Q: The target is a putative esterase from Desulfovibrionaceae: MATFVCVHGAFQGGWVWKRTAEALFPMGHRAYAPTLSGCGFHRHTMDKGLGLEAYVRDLTQFFEMEDLADVYLVAHSYSGIVGAGAMAAIMGRLSGTIYVEGIIPQPGKSFAGVGGEPFQAMLQSKLTDGWLVSPWEAGMFGVAGAPDEAWFMARVAPFPMAAFTDAAVGELVFPVKRHYVRCAKNPNPMFVAMADRAKFLGFAMHSIDSGHCPQITVPVELARVLATIVDKKNGEAKAQ

The starting minibinder is: MIVSKEEAKKRIRKLLKKQFDDVDEDELDEFDEELEDLPDIPEKDLPETQYKYYFLFSAFLRERRRR

Computed backbone of the complex, before any changes:
Amino acid sequence: MATFVCVHGAFQGGWVWKRTAEALFPMGHRAYAPTLSGCGFHRHTMDKGLGLEAYVRDLTQFFEMEDLADVYLVAHSYSGIVGAGAMAAIMGRLSGTIYVEGIIPQPGKSFAGVGGEPFQAMLQSKLTDGWLVSPWEAGMFGVAGAPDEAWFMARVAPFPMAAFTDAAVGELVFPVKRHYVRCAKNPNPMFVAMADRAKFLGFAMHSIDSGHCPQITVPVELARVLATIVDKKNGEAKAQ
Amino acid sequence: MIVSKEEAKKRIRKLLKKQFDDVDEDELDEFDEELEDLPDIPEKDLPETQYKYYFLFSAFLRERRRR
Repeated sequence: MATFVCVHGAFQGGWVWKRTAEALFPMGHRAYAPTLSGCGFHRHTMDKGLGLEAYVRDLTQFFEMEDLADVYLVAHSYSGIVGAGAMAAIMGRLSGTIYVEGIIPQPGKSFAGVGGEPFQAMLQSKLTDGWLVSPWEAGMFGVAGAPDEAWFMARVAPFPMAAFTDAAVGELVFPVKRHYVRCAKNPNPMFVAMADRAKFLGFAMHSIDSGHCPQITVPVELARVLATIVDKKNGEAKAQ
Repeated sequence: MIVSKEEAKKRIRKLLKKQFDDVDEDELDEFDEELEDLPDIPEKDLPETQYKYYFLFSAFLRERRRR
């Protein structure tokens, strides 16, 4: 049995992992899906003071309060930055990390910085009230045409610009086994480059036939990929 | 404000030339077929539309250059 902590990306909440967690359970695994401040069912607490520091604290405190050990941290997209920021505080509780199209940060560089000028222009164009970014369209999430598209789009919500512009914190370290799941149908240059970066940094590379959000498009297949990664001891239990 | 299809095409091509190294003009001209169905766009939506075509062009280049 493995324990997963699945962390959502921008505009989302723990709810995004619902079907993946349901698929993992009969496979003999446990999944937590914490919701970051101001997101999901915490939407009523959304505040212009929220940004990367708050999310790092959310994740750090989640591990501490639940007294977690031997966890696989699953980070989707933006939450790769959150996970890296929390790493020094939580690494003693981890058995591995699994980036599902996750951002592997460069210290001192923001998500907007990683995304470059086209991404920055898009963020600015979707800014409201000077600090909130409106969610993208279904196609940009890679969920257009999926059976759960409407379910997903009904639940996405604005996210603070500060989340995108705050510089990544913490040293980039890999104290445990590291895995990267590439969403093979996502042509976004930022994530294409991120998969190449993962390979260069020595991540064990995996692929899933999906756009950016396999939690929505292929949740059962995502659960199988996660289970394969951890059930093997088989791949990675051997000497390092 | 509305950006015409023709102006949106110009802005998209300009973005693509800036963001991708070594772009061949033949590559851009071939990609213009993907722009044929582009509508007139509210100016506030143009950056998101440009970002979509940035995706599509990246995929297009990878396929074309793979040969």

A: All structures and binding effects here are computed estimates that still need experimental confirmation.

Q: What happens when the binder's third helix takes Tyr54 to Gln, Phe55 to Ser and Arg62 to Ser?

A: Predicted affinity is far lower. Originally Tyr54 rests on target Pro118 and Pro189, Phe55 on target Met140, Pro187 and Asn188, and Arg62 on target Val192. The variant cannot be placed reliably, perhaps because smaller polar groups cover this largely nonpolar surface poorly.

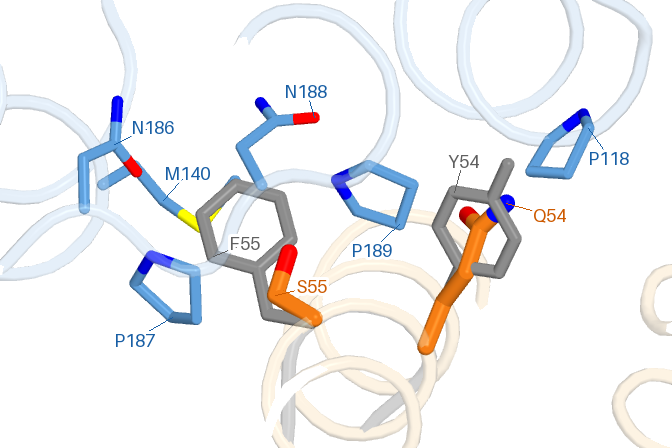
Phe55 to Ser and Tyr54 to Gln are overlaid on the earlier pose, with old side chains gray, new ones orange, and target residues including Pro118, Met140 and Pro189 blue. These views use one predicted model apiece and draw its polar contacts as dashes; the text counts only contacts that most of the models share.

Q: What about Tyr51 to Ile alone, in the same helix?

A: It ranks far worse. Tyr51 lies against target Pro118, Phe119, Met122 and Met140 and hydrogen bonds to Asn188. Isoleucine lacks both its reach and its hydroxyl, which may be why no dependable pose emerges.

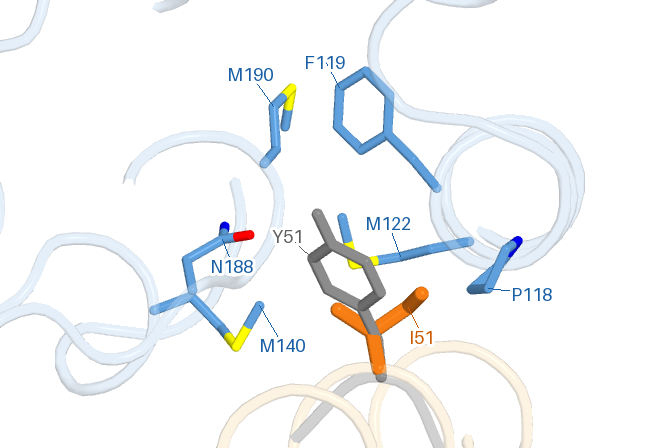
Tyr51 to Ile is overlaid on the earlier pose near target Phe119, Met122 and Asn188.

Q: And Lys44 to Asn with Pro47 to Ile?

A: The pair is expected to hurt greatly. Early in the third helix, Lys44 only grazes target Ser125, while Pro47 sits against target Ala121 and Ser125. Isoleucine may be too bulky there, but the pose is uncertain and neither mutation is isolated.

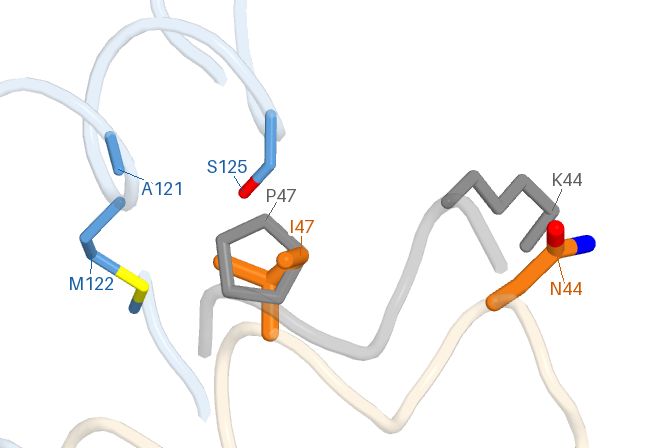
Pro47 to Ile and Lys44 to Asn appear with target Ala121, Met122 and Ser125.

Q: How do Glu48 to Asp, Tyr51 to Phe and Arg62 to Lys fare?

A: They rank worse, with no trustworthy pose. Shortening Glu48 could strain its salt bridge to target Lys126, and phenylalanine cannot keep the hydrogen bond to target Asn188. Lysine might also fit differently on target Val192, so the cause stays open.

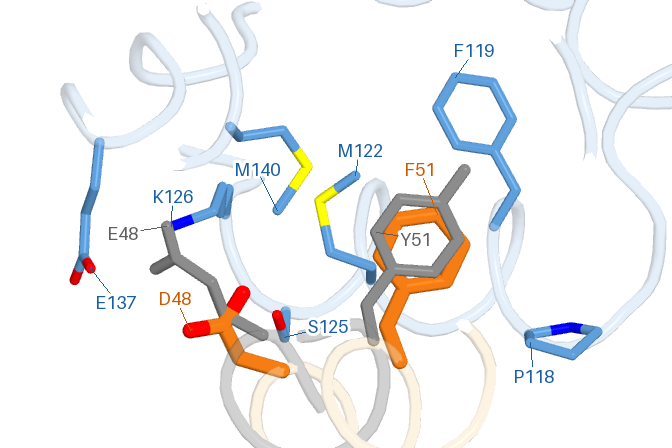
Tyr51 to Phe and Glu48 to Asp appear with target Phe119, Met122 and Lys126.

Q: What does Gln50 to Met do?

A: Predicted affinity is about unchanged. Though next to binder Tyr51, neither side chain makes lasting contact with the target. The starting design remains the current lead.

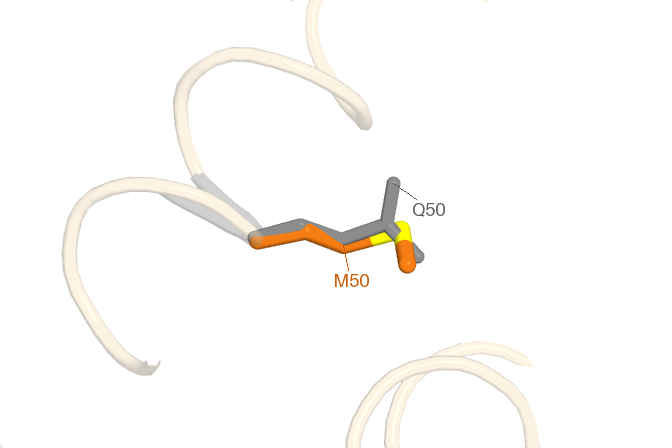
Gln50 to Met is shown with no target residue close enough to draw.

Q: How about Phe55 to Asp with Ser58 to Tyr?

A: This variant is far inferior by the score, and its placement is unresolved. Aspartate brings charge where Phe55 covered target Met140 and Pro187, and tyrosine adds bulk where Ser58 met target Pro189. Either could disrupt the fit.

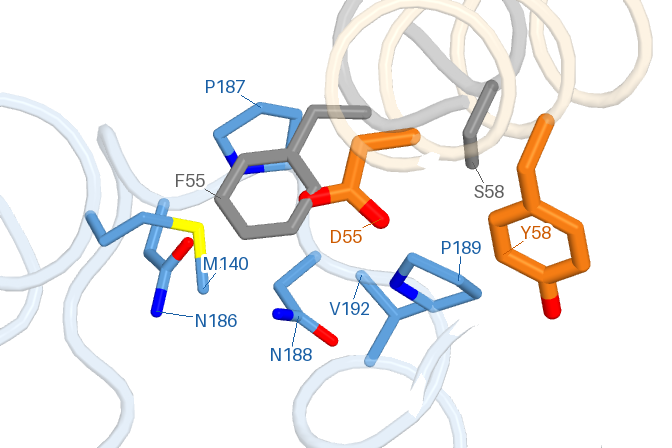
Phe55 to Asp and Ser58 to Tyr appear with target Met140, Pro187 and Pro189.

Q: Suppose the mutations are Lys18 to Tyr, Tyr54 to Val and Phe55 to Tyr?

A: They are expected to reduce affinity sharply. The first helix gives up the charge that pairs Lys18 with target Glu117, position 54 loses its ring against the target prolines, and position 55 gains a hydroxyl. With combined mutations and no reliable pose, their effects cannot be separated.

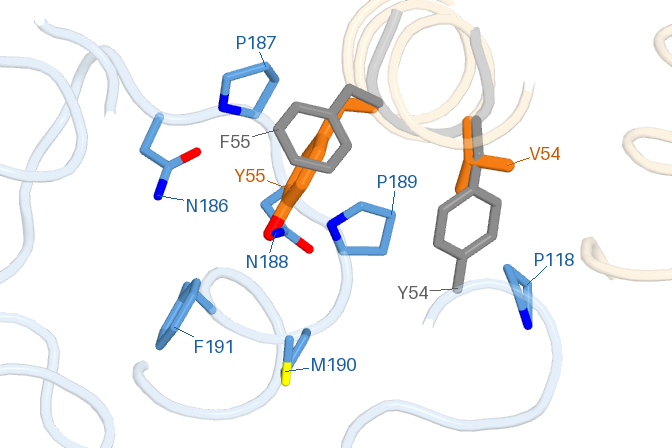
Phe55 to Tyr and Tyr54 to Val are overlaid on the earlier pose near target Pro118, Pro187 and Pro189.

Q: And Tyr54 to Ala with Arg62 to Lys?

A: That ranks far worse and yields no convincing pose. Lysine keeps the charge near target Val192, whereas alanine probably cannot span target Pro118 and Pro189. Losing the ring is a plausible cause, though lysine may contribute.

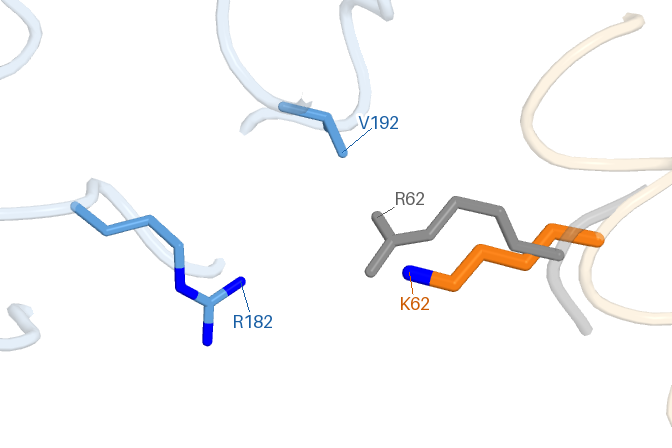
Arg62 to Lys appears with target Arg182 and Val192.

Q: What comes of Gln19 to Met, Ile41 to Val and Phe55 to Ile?

A: Predicted affinity is higher, and this becomes the current lead. In the first helix, Met19 trades glutamine's hydrogen bond to target Glu117 for packing against it, and still touches Pro118. Ile55 keeps the contacts with target Met140, Pro187 and Asn188 and adds Pro189. Loop position 41 has no persistent contact either way, and binder Arg62 no longer sits near the like charge of target Arg182. Better nonpolar fit may explain the gain, but no single mutation can be credited.

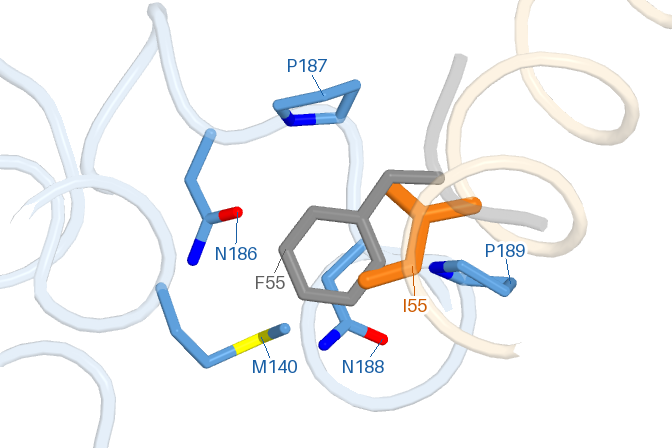
Phe55 to Ile appears with target Met140, Pro187, Asn188 and Pro189.

Q: What does Leu15 to Tyr do to the current lead?

A: It is expected to hurt badly. Leu15 reaches from the first helix to target Pro118. A larger, more polar ring may not fit there, although the variant's pose is too uncertain to tell.

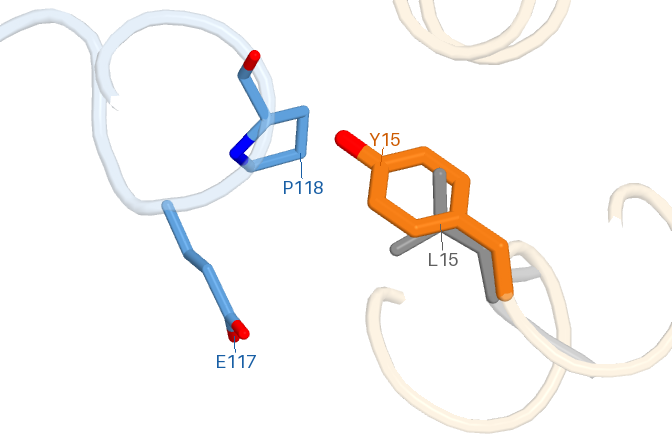
Leu15 to Tyr is overlaid on the earlier pose near target Glu117 and Pro118.

Q: How about Glu48 to Trp with Tyr51 to Ile?

A: Predicted affinity is much lower, with no settled pose. Tryptophan cannot form the salt bridge to target Lys126, and isoleucine removes the ring from target Phe119 and Met122. Tyr51 to Ile already ranks far worse alone, so tryptophan's role is unclear.

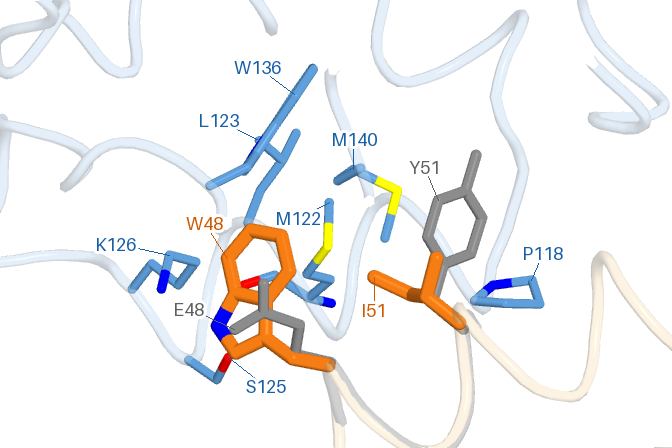
Glu48 to Trp and Tyr51 to Ile are overlaid on the earlier pose near target Met122, Lys126 and Trp136.

Q: And Tyr51 to Val?

A: It ranks far worse. Valine still touches target Pro118, Phe119, Met122 and Met140, but the hydrogen bond to Asn188 disappears. Binder Met19 also leaves target Glu117, while binder Glu48 settles against target Glu137. A small nonpolar group apparently cannot replace the ring and hydroxyl.

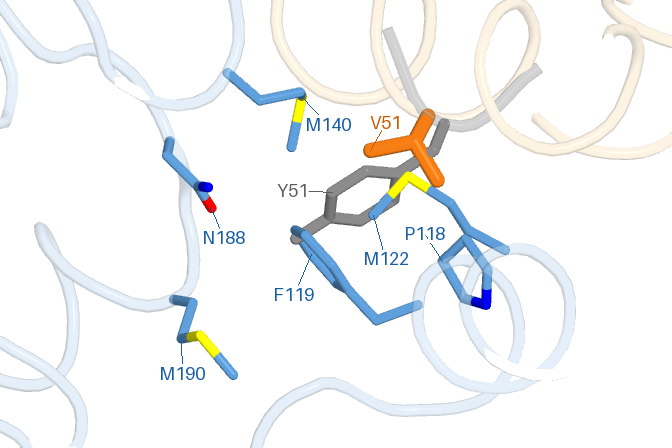
Tyr51 to Val appears with target Phe119, Met122, Met140 and Asn188.

Q: What about Lys18 to Arg with Ile55 to Val?

A: Together they are expected to reduce affinity greatly. Arginine could in principle still pair with target Glu117, while valine offers less surface to the target patch around Pro187. No reliable pose shows which matters.

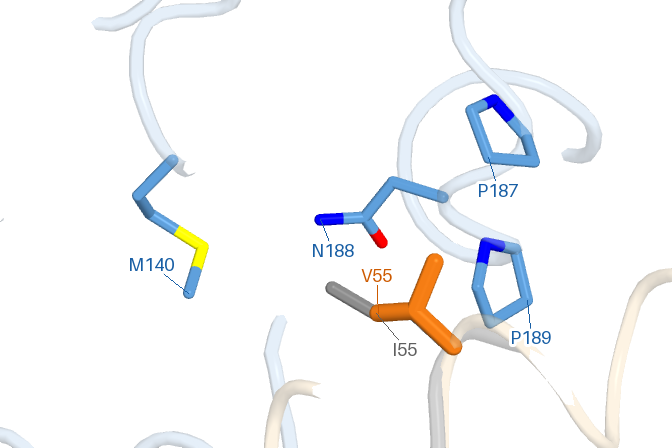
Ile55 to Val is overlaid on the earlier pose near target Met140, Pro187 and Pro189.

Q: How does Ser58 to Trp fare?

A: By the score it is far inferior, and its placement is doubtful. Ser58 lies against target Pro189. Together with the earlier variant carrying tyrosine here, this suggests little room for a ring.

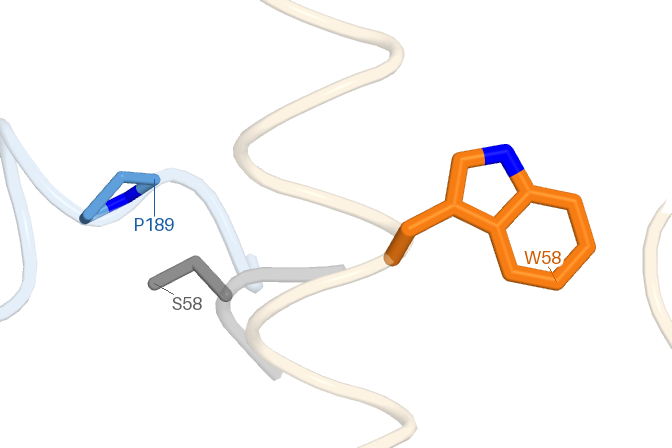
Ser58 to Trp is overlaid on the earlier pose beside target Pro189.

Q: And Arg62 to Trp?

A: It ranks worse. In the current lead, Arg62 hydrogen bonds to the backbone of target Pro187 and leans on Val192. Tryptophan keeps neither contact, which likely explains the drop. Binder Ala59 gains contact with target Pro187, while binder Met19 loses target Glu117.

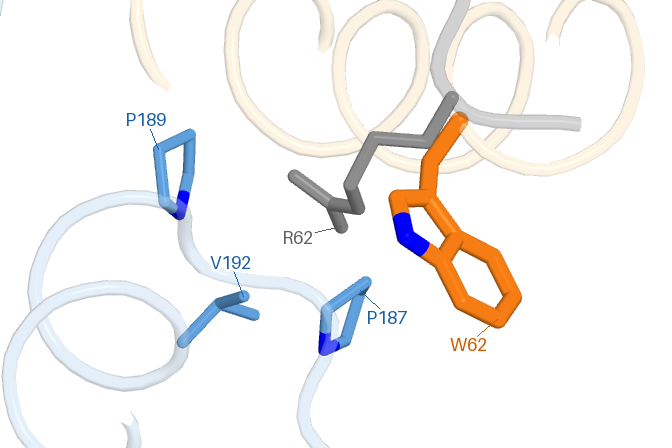
Arg62 to Trp appears with target Pro187, Pro189 and Val192.

Q: What follows from Arg11 to Gln with Pro47 to Ala?

A: The pair is expected to enhance affinity, and both join the current lead. Position 11, in the first helix, has no stable target contact before or after. Ala47 keeps target Ala121 but releases Ser125; binder Glu48 gains target Trp136, and binder Leu15 loses target Pro118. Alanine may suit the helix better than proline, but the contacts do not clearly explain the gain.

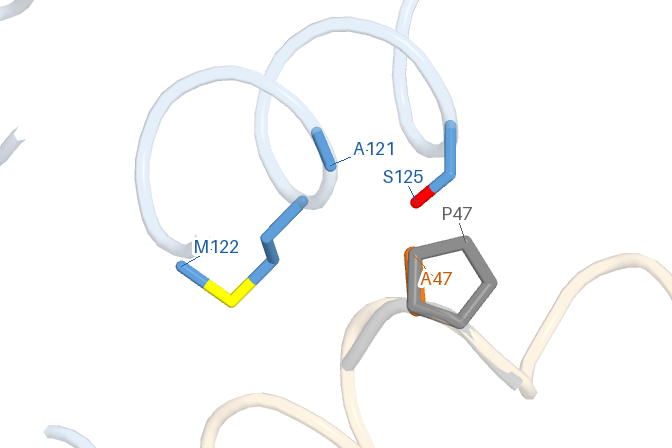
Pro47 to Ala appears with target Ala121, Met122 and Ser125.

Q: What does Glu48 to Thr do?

A: It ranks better and is carried forward. Glu48 had packed against target Met122, Trp136 and Glu137, with a salt bridge to Lys126 and a hydrogen bond to the Glu137 backbone, but sat near that residue's negative charge. Threonine only brushes target Met122, Ser125, Lys126 and Glu137, and binder Leu15 regains target Pro118. Relief of charge repulsion may outweigh the lost contacts.

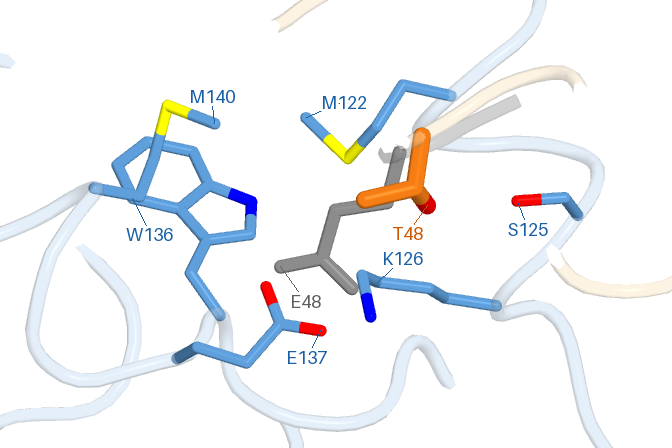
Glu48 to Thr appears with target Met122, Lys126, Trp136 and Glu137.

Q: Which design is best overall?

A: This last variant, which ranks far better than the start and has a confidently predicted interface. It carries Arg11 to Gln, Gln19 to Met, Ile41 to Val, Pro47 to Ala, Glu48 to Thr and Phe55 to Ile.

Its sequence is: MIVSKEEAKKQIRKLLKKMFDDVDEDELDEFDEELEDLPDVPEKDLATTQYKYYILFSAFLRERRRR

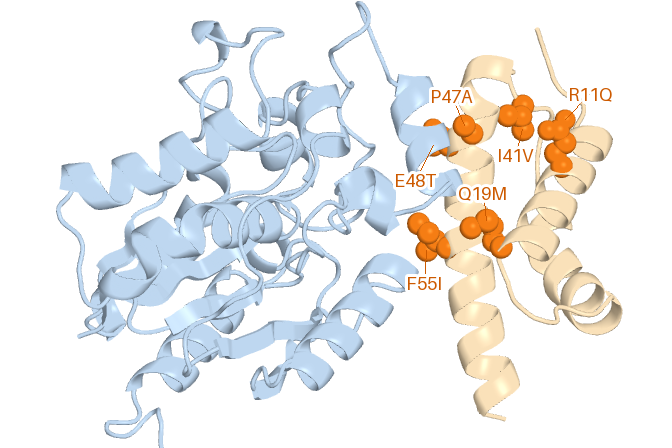
The final complex shows the target in pale blue and the binder in pale orange, with mutated side chains as orange spheres.

Q: What does this target want from a binder?

A: The predictions favor closely fitted, mostly nonpolar coverage of the target's prolines and methionines. Binder Tyr51 has the strongest support, with its ring against target Pro118, Phe119, Met122 and Met140 and its hydrogen bond to Asn188. Along the same helix, they favor Tyr54, Ile55 and a small Ser58 around target Pro189, though positions 54 and 55 change only alongside others. Binder Arg62 adds a hydrogen bond to the target Pro187 backbone.

From the first helix, the preferred design sets Leu15 and Met19 against target Pro118 and a positive Lys18 beside target Glu117. It also has a small Ala47 against target Ala121 and a neutral Thr48 near target Glu137. The predictions argue against shrinking binder Tyr51, placing large rings at 15, 58 or 62, and keeping glutamate at 48. More tentatively, they disfavor removing the ring at 54 or putting a small polar or charged side chain at 55.